A protein surface crowded with arginines poses an awkward chemical problem. Each arginine carries a positive charge at the end of a long, partly greasy stalk, and where such residues mingle with leucines and aromatic rings, a partner has to reckon with charge and nonpolar surface side by side. That is the kind of site presented by our target, a bacterial RelE/ParE family toxin from a type II toxin-antitoxin system.

The target sequence is: MKVEYHPAVEKELREIIKYYNGCAAGLGSDFLVEFEKQVASIISNPFLWVEIEKGVRRTLLRRFPYVIYFRIVNPGLLRITVVKHQRRHPRFGRR

The binder is an antibody Fv, which starts as: VH: QVQLQQSGTELKKPGASVKISCKATGYTDDNYAMEWIKQRPGHGLEWIGEIFQSNGPTNYNENFKGKATFTANTSSNTVYMQLSSLTSEDSAVYYCARFDEEDGSEYWGQGTLVTVSA VL: DIVMTQSQKFMSTSVGDRVSVTCKASQNIDGDLAWYQEKPGQSPKTLIYSAKYRASGVPDRFTGSASGTDFTLTITNVQSEDLAEYFCQQVYDMTATFGGGTKLEIK

The two are predicted to dock like this:
Amino acid sequence: MKVEYHPAVEKELREIIKYYNGCAAGLGSDFLVEFEKQVASIISNPFLWVEIEKGVRRTLLRRFPYVIYFRIVNPGLLRITVVKHQRRHPRFGRR
Amino acid sequence: QVQLQQSGTELKKPGASVKISCKATGYTDDNYAMEWIKQRPGHGLEWIGEIFQSNGPTNYNENFKGKATFTANTSSNTVYMQLSSLTSEDSAVYYCARFDEEDGSEYWGQGTLVTVSA
Amino acid sequence: DIVMTQSQKFMSTSVGDRVSVTCKASQNIDGDLAWYQEKPGQSPKTLIYSAKYRASGVPDRFTGSASGTDFTLTITNVQSEDLAEYFCQQVYDMTATFGGGTKLEIK
């Protein structure tokens, strides 16, 4: 299973990591570790999470109040489309 | 659905500290943040910060760093906010709240009145 | 910080009227805005999330809309129980800033 990231996700990750590093040294790295761990879980069984909307699935991080949104583009390709705080409603229809 | 029950009214002297609680009951969700909000007459609502689960990160509004400290007890679904070095500016109603992604609602506790007077 | 401005601190209306409460963000917030109602003696209650979606149990006479950084809560067929203060809050970034509030009085 190949993974691609929507360009917006890189910006979202940088902003989140910068924010948490401002809160405490190393906290942004902890966020990135949890994010990568959750992406690995998606790759291992992307169908574990039900669709919330046509083609869109989501998973929660365990240690941070953040959500990863993703699509299974085809049998060999997974796209990470959004990473956002739980209170934000994503606009993922174009992603 | 989820109900948030806060501890009762507190009357304190300047320089003291106070610890107020917020217990979640009813509906159990994984992976949620509990927020704290301050309301003073004439000053509107101020977001104090959030704690994610009992062992997750805390996030404080800059204006409340050093004033507010969040802790939690996982086994009782209870979060706490401690306010230190109380002054009259800390006299307010304090709410806990949490967002429920499924219904789009913010659920608020009943509020805890803290009064600081000499 | 993202500043949320509710320019009208007080508004007065009558039962059956249409009223609009406004809120302006100091920057783009991607529609990450909530509206709350605080009735006298009660805790705040969510009316609208994500700028335009009604929370569970909220009457359809409450609607939210957005144009750029301008957000509007519209109440049609105003009822006497709509006597409240209305707040917006941005949830776009971690500061989660509230607007100053608008008190709605019913004649």

Residues are numbered sequentially along each chain, not by an antibody scheme. Binder residues are marked VH or VL, and all others belong to the target. Every structure and binding outcome here comes from computation, with nothing measured in the lab. Each variant is compared with the baseline, the best design up to that point. The first baseline is the starting Fv, which has no reliably predicted position on the target.

The first variant combines VH N31D in CDR-H1 with VH E50Y in CDR-H2, and it is predicted to bind more weakly. It adds a negative charge in one loop and trades one for an aromatic ring in another. Neither it nor the baseline docks convincingly, so there are no contacts to explain the difference.

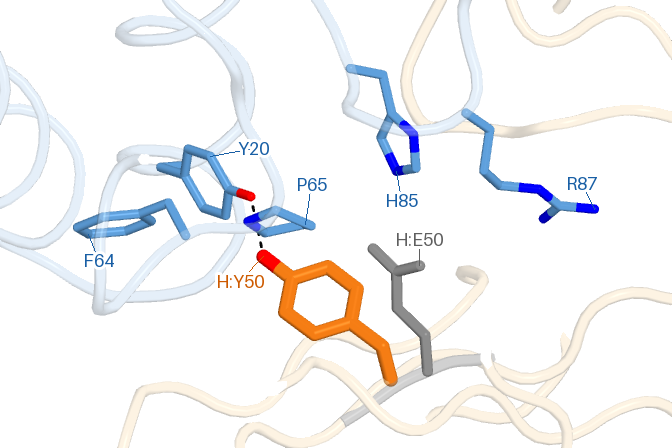
VH E50Y with target P65, H85 and R87, showing the old side chain in gray, the new one in orange and target residues in blue. Dashes in these pictures mark polar contacts in a single prediction; the text counts only contacts that most of the models share.

With VH D30I, P57T and F99Y, one mutation in each VH loop, computed binding goes down. The placement of the Fv is still uncertain, which leaves the cause open. The starting sequence remains the baseline.

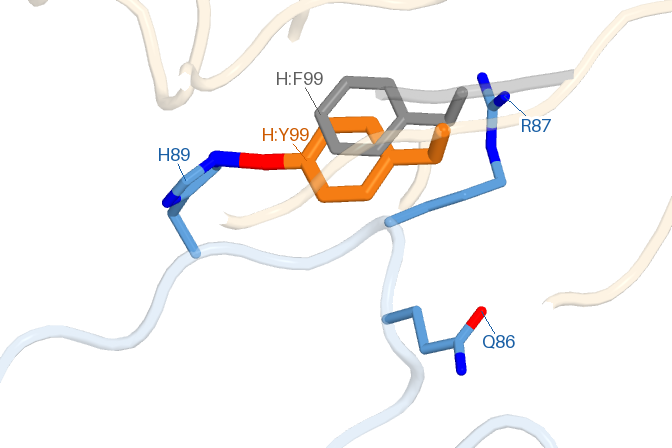
VH F99Y with target Q86, R87 and H89.

VH F52M, alone in CDR-H2, is predicted to bind more tightly. A credible complex now appears, with the methionine lying against target R63, F64 and P65. Methionine is nonpolar like phenylalanine but slimmer and more flexible, so it may follow the contour of this loop better than a rigid ring can. This variant becomes the baseline.

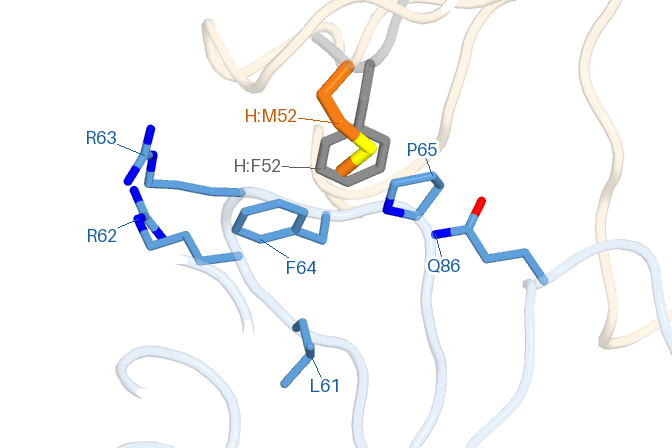
VH F52M beside the target loop containing R63, F64 and P65.

Combining VH Y32D and N59H with VL S50T sends computed binding sharply down. In the baseline, VH Y32 rests on target L60, VH N59 grazes Y19 and Y20, and VL S50 sits against H89. The variant no longer has a dependable pose. Putting a carboxylate where a ring covered a leucine is a plausible cost, though any of the three mutations could contribute.

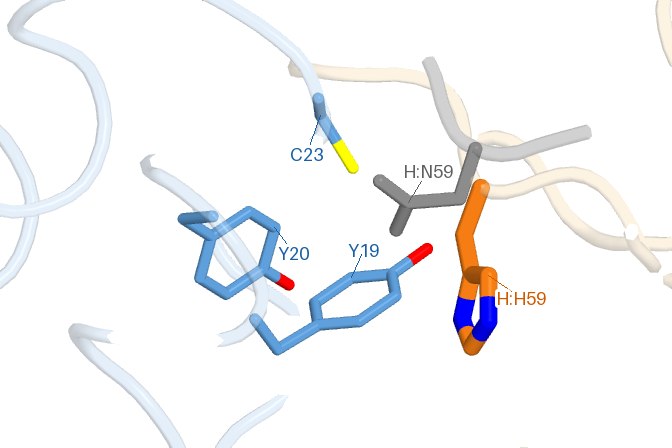
VH N59H with target Y19, Y20 and C23.

VH P57N with VL D30G is predicted to bind much more weakly. The CDR-H2 proline had been nestled against target L27, R63 and F64, while the CDR-L1 aspartate formed a salt bridge and a backbone hydrogen bond with R91. Asparagine is a polar replacement on a largely greasy patch, and glycine has no charge to offer. Either could explain why the docking becomes uncertain again.

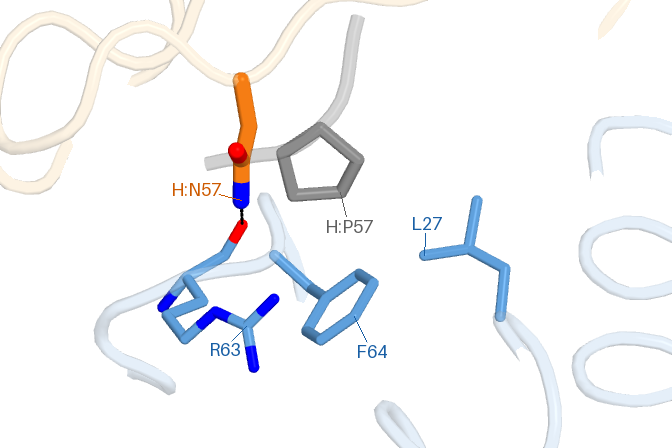
VH P57N with target L27, R63 and F64.

For VH E50Q, P57M and F99H, computed binding falls steeply. The baseline's VH E50 hydrogen-bonds to target H85 and pairs with R87, VH P57 covers the L27 patch, and VH F99 leans on Q86 and R87. The variant has no convincing placement. Neutralizing the glutamate and making the ring more polar may both leave R87 poorly accommodated, but their effects cannot be separated from the change at VH 57.

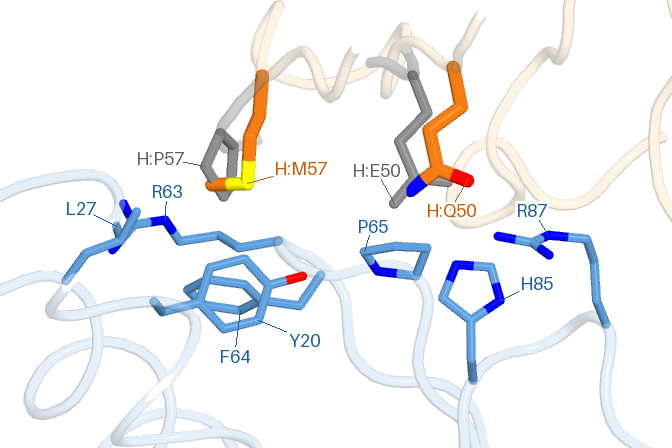
VH P57M and E50Q with target L27, F64, H85 and R87.

The set VH N55F, VH E101L and VL D32E is predicted to bind more tightly. VH 55, previously without a stable contact, now hydrogen-bonds to target R63 through its backbone. In CDR-H3, VH 101 gives up a salt bridge to R58 and a hydrogen bond to Y69, and the leucine instead lies against R58, L60 and Q86. VL 32 keeps its packing and salt bridge with R88 and, being a carbon longer, also reaches K84. VH S54 loses a hydrogen bond to the R62 backbone. Broader nonpolar contact and better charge pairing probably outweigh the losses, and all three mutations carry forward.

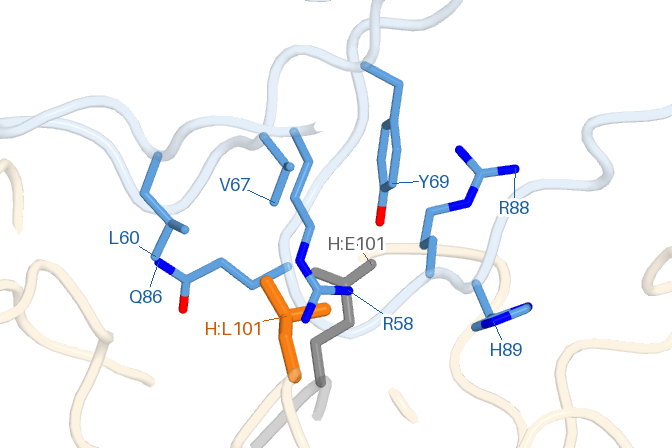
VH E101L with target R58, L60, Y69 and Q86.

Computed binding goes up with VH F99Y and VL M94F. The tyrosine touches target Q86 and R87 just as phenylalanine did. In CDR-L3, VL 94 shifts from Y19 and H85 to I16 and Y19, setting a ring against the nonpolar side of a target helix, and VH P57 picks up contact with R63. The helix packing is an appealing explanation, although this pair does not isolate it. Both mutations join the baseline, including VH F99Y, which earlier belonged to a losing combination.

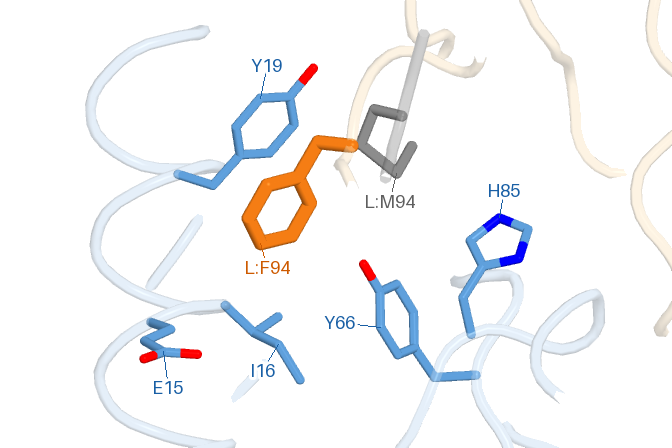
VL M94F with target I16, Y19 and H85.

VH N31Q with VL Y92D leaves computed binding essentially unchanged. The glutamine keeps the asparagine's contacts with target L60 and Q86 and adds a hydrogen bond to the L60 backbone. VL 92, which only brushed R88, now bonds to it through its backbone, as does VL V91, and VL E32 bonds to the H89 backbone. However, VL E32 loses its salt bridge to R88, and VH L101 leaves L60. Gains and losses appear to cancel, so the baseline stays.

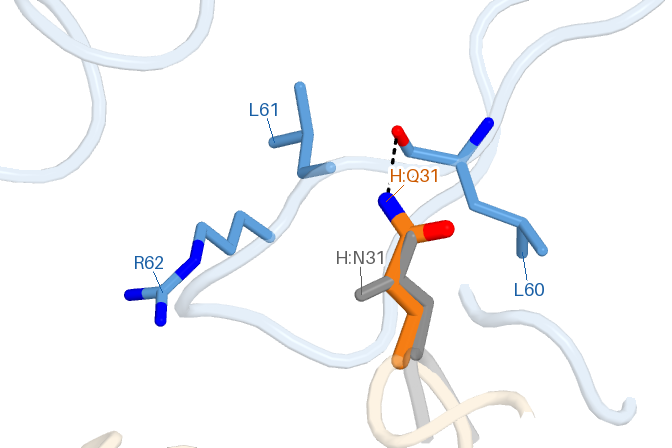
VH N31Q with target L60, L61 and R62.

A variant carrying VH E50L, L101W and E102D is predicted to bind far more weakly, and its pose can no longer be trusted. Leucine cannot reproduce the bonds that VH E50 makes to target H85 and R87. Tryptophan may be too bulky where VH L101 fits among R58, L60 and Q86, and aspartate may be too short to keep the salt bridge from VH E102 to R58. Which matters most is unresolved.

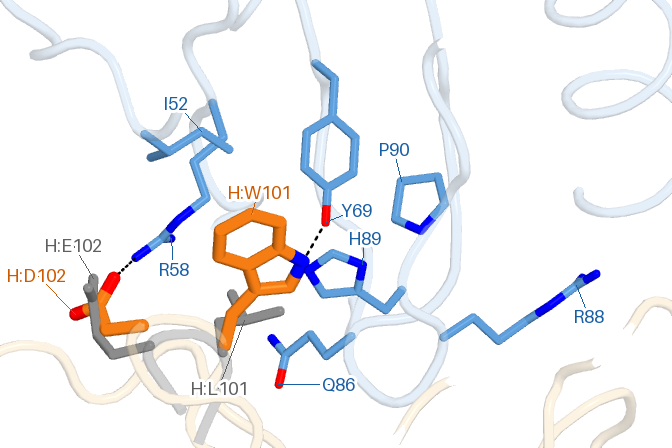
VH L101W and E102D with target R58, Y69 and Q86.

With VH P57L, VL T95I and VL A96P, computed binding rises. The leucine keeps the proline's contacts with target L27 and F64 while letting go of R63. VL 95 only skims Y19, before and after. VL 96 had no consistent partner, but the proline now presses against R87, and the backbone of VL F94 gains a hydrogen bond to that arginine. VH L101 loses touch with Q86. Proline may hold CDR-L3 in a shape that suits R87, while leucine matches the greasy patch. All three are kept.

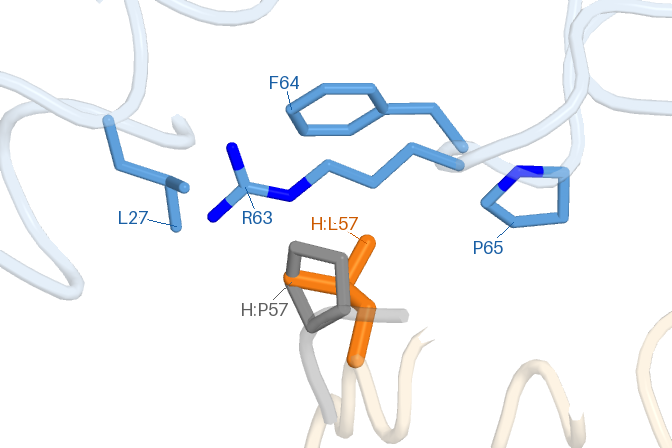
VH P57L with target L27, R63 and F64.

VH E50Q and E102Q together with VL V91Y bring a large drop in computed binding. VH Q50 still hydrogen-bonds to target H85, but the packing there and the salt bridge to R87 are gone. VH Q102 hardly reaches R58, its former charge partner. The tyrosine at VL 91 extends contact from R87 to R88, yet VL F94 loses its bond to R87, VH N31 leaves R62, and VH N59 comes off Y19. Glutamine has nearly the shape of glutamate, so lost charge is a likely cause, though the larger ring may also disturb the fit.

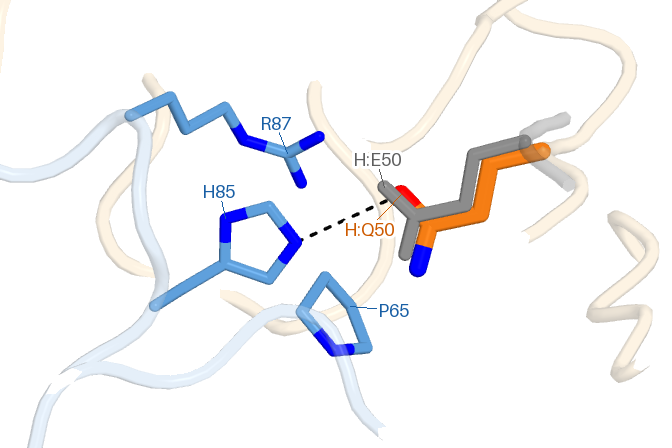
VH E50Q with target P65, H85 and R87.

Placing isoleucines through VH Y99I, VL E32I and VL Y49I gives a design predicted to bind much more weakly. VH 99 goes from covering target Q86 and R87 to scarcely touching R87. VL 32 lies against R88 and F92 but forfeits its salt bridges to K84 and R88. The framework position VL 49 keeps H89 and adds P90. Around R58, VH D100 takes over the salt bridge from VH E102, which now packs on I52 and R58, while VH L101 withdraws. The added nonpolar contacts seem a poor exchange for the lost ring and charge.

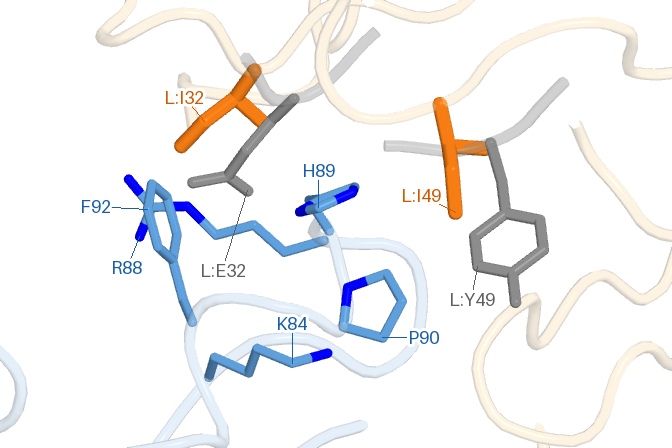
VL E32I and Y49I with target K84, R88, H89 and F92.

Computed binding goes down for VH M52T, VH Y99F and VL E32P. Threonine keeps target P65 and hydrogen-bonds to the R63 backbone, but lacks methionine's packing on R63 and F64. VH F99 retains Q86 and R87 and adds H89. The proline at VL 32 makes only glancing contact with R88 and has no charge for it or K84. VH N31 also slips off L60 and R62, while VH L101 regains Q86. The shorter side chain at VH 52 and the missing carboxylate are both reasonable suspects.

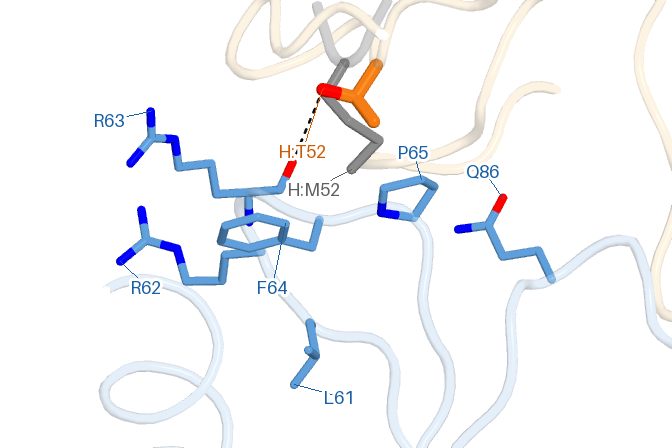
VH M52T with target R63, F64 and P65.

VH A33I with VL S50K and P96R is predicted to bind far more weakly. VH 33 stays on target P65 but loses its backbone hydrogen bond to Q86. The lysine, replacing a serine that lightly touched H89 and R91, packs on H89 and brings positive charge close to R91. The arginine does likewise beside R87, where proline had fitted. VH E50 loses its salt bridge to R87, and VL E32 loses those to K84 and R88. New bonds from VH E106 to R87 and VH Y99 to H89 apparently cannot offset this disruption, which probably owes much to charge repulsion.

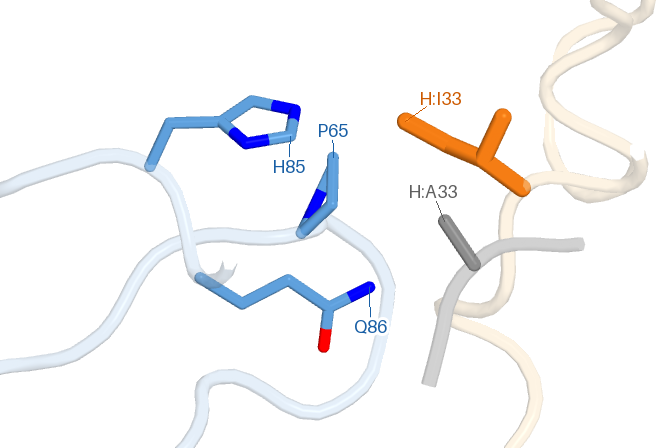
VH A33I with target P65, H85 and Q86.

On its own, VL F94L lowers computed binding. Leucine keeps target Y19 and the backbone hydrogen bond to R87, but touches H85 instead of I16, and VH A33 loses contact with P65. Methionine at this position showed the same pattern of Y19 and H85, which suggests that the phenyl ring is valuable because it spans I16 and Y19. The baseline keeps VL F94.

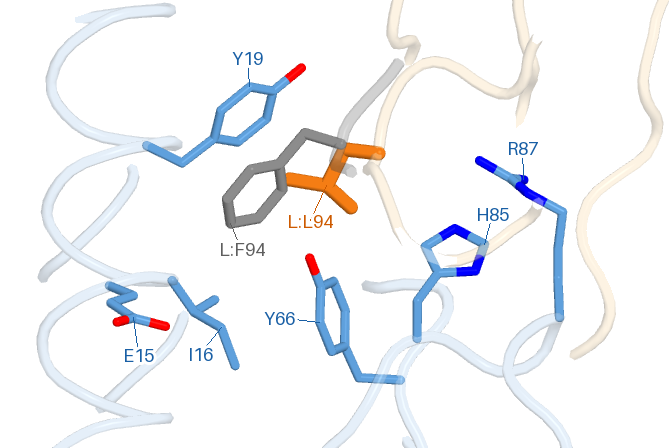
VL F94L with target I16, Y19, H85 and R87.

The best design overall carries VH F52M, N55F, P57L, F99Y and E101L, along with VL D32E, M94F, T95I and A96P. It has a well-defined modelled interface and is predicted to bind much more tightly than the starting Fv.

Its sequence is: VH: QVQLQQSGTELKKPGASVKISCKATGYTDDNYAMEWIKQRPGHGLEWIGEIMQSFGLTNYNENFKGKATFTANTSSNTVYMQLSSLTSEDSAVYYCARYDLEDGSEYWGQGTLVTVSA VL: DIVMTQSQKFMSTSVGDRVSVTCKASQNIDGELAWYQEKPGQSPKTLIYSAKYRASGVPDRFTGSASGTDFTLTITNVQSEDLAEYFCQQVYDFIPTFGGGTKLEIK

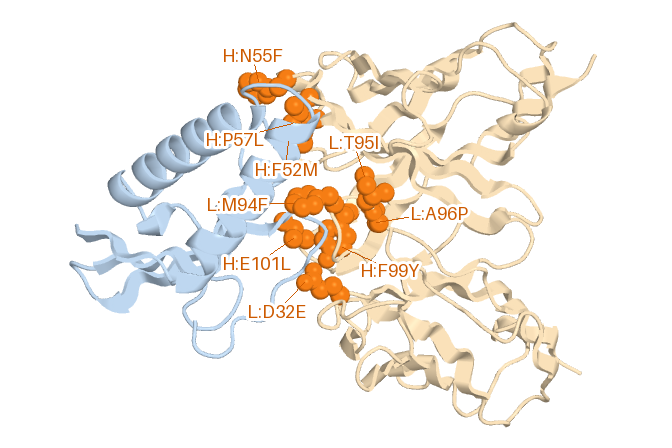
The whole final complex, with the target in pale blue, the binder in pale orange and the side chains that differ from the start as orange spheres.

The predictions favor a binder that meets this target's positive charges with glutamates: VH E35 and E50 at R87, VH E102 at R58, and VL E32 at K84 and R88. Around those pairs they favor nonpolar packing, with an aromatic ring at VH 99 and VL V91 and P96 against R87, and VH L101 on R58 and V67. CDR-H2 covers target L27 and the R62 to P65 loop with VH M52, F55 and L57. VH Y32 rests on L60, the backbones of VH N31 and A33 bond to Q86, and VL F94 lies across I16 and Y19. The clearest preferences are for flexible methionine over phenylalanine at VH 52 and phenylalanine over leucine at VL 94, since each was tested alone.

The warnings come from combined mutations and are less certain individually. Computed binding fell whenever VH E50 or VL E32 lost its charge, when VH 32 or VH 99 lost its ring, and when new positive side chains were set beside R87 and R91. The predictions argue against those changes, and against buying extra nonpolar contact at the expense of the charge pairs around R87 and R88.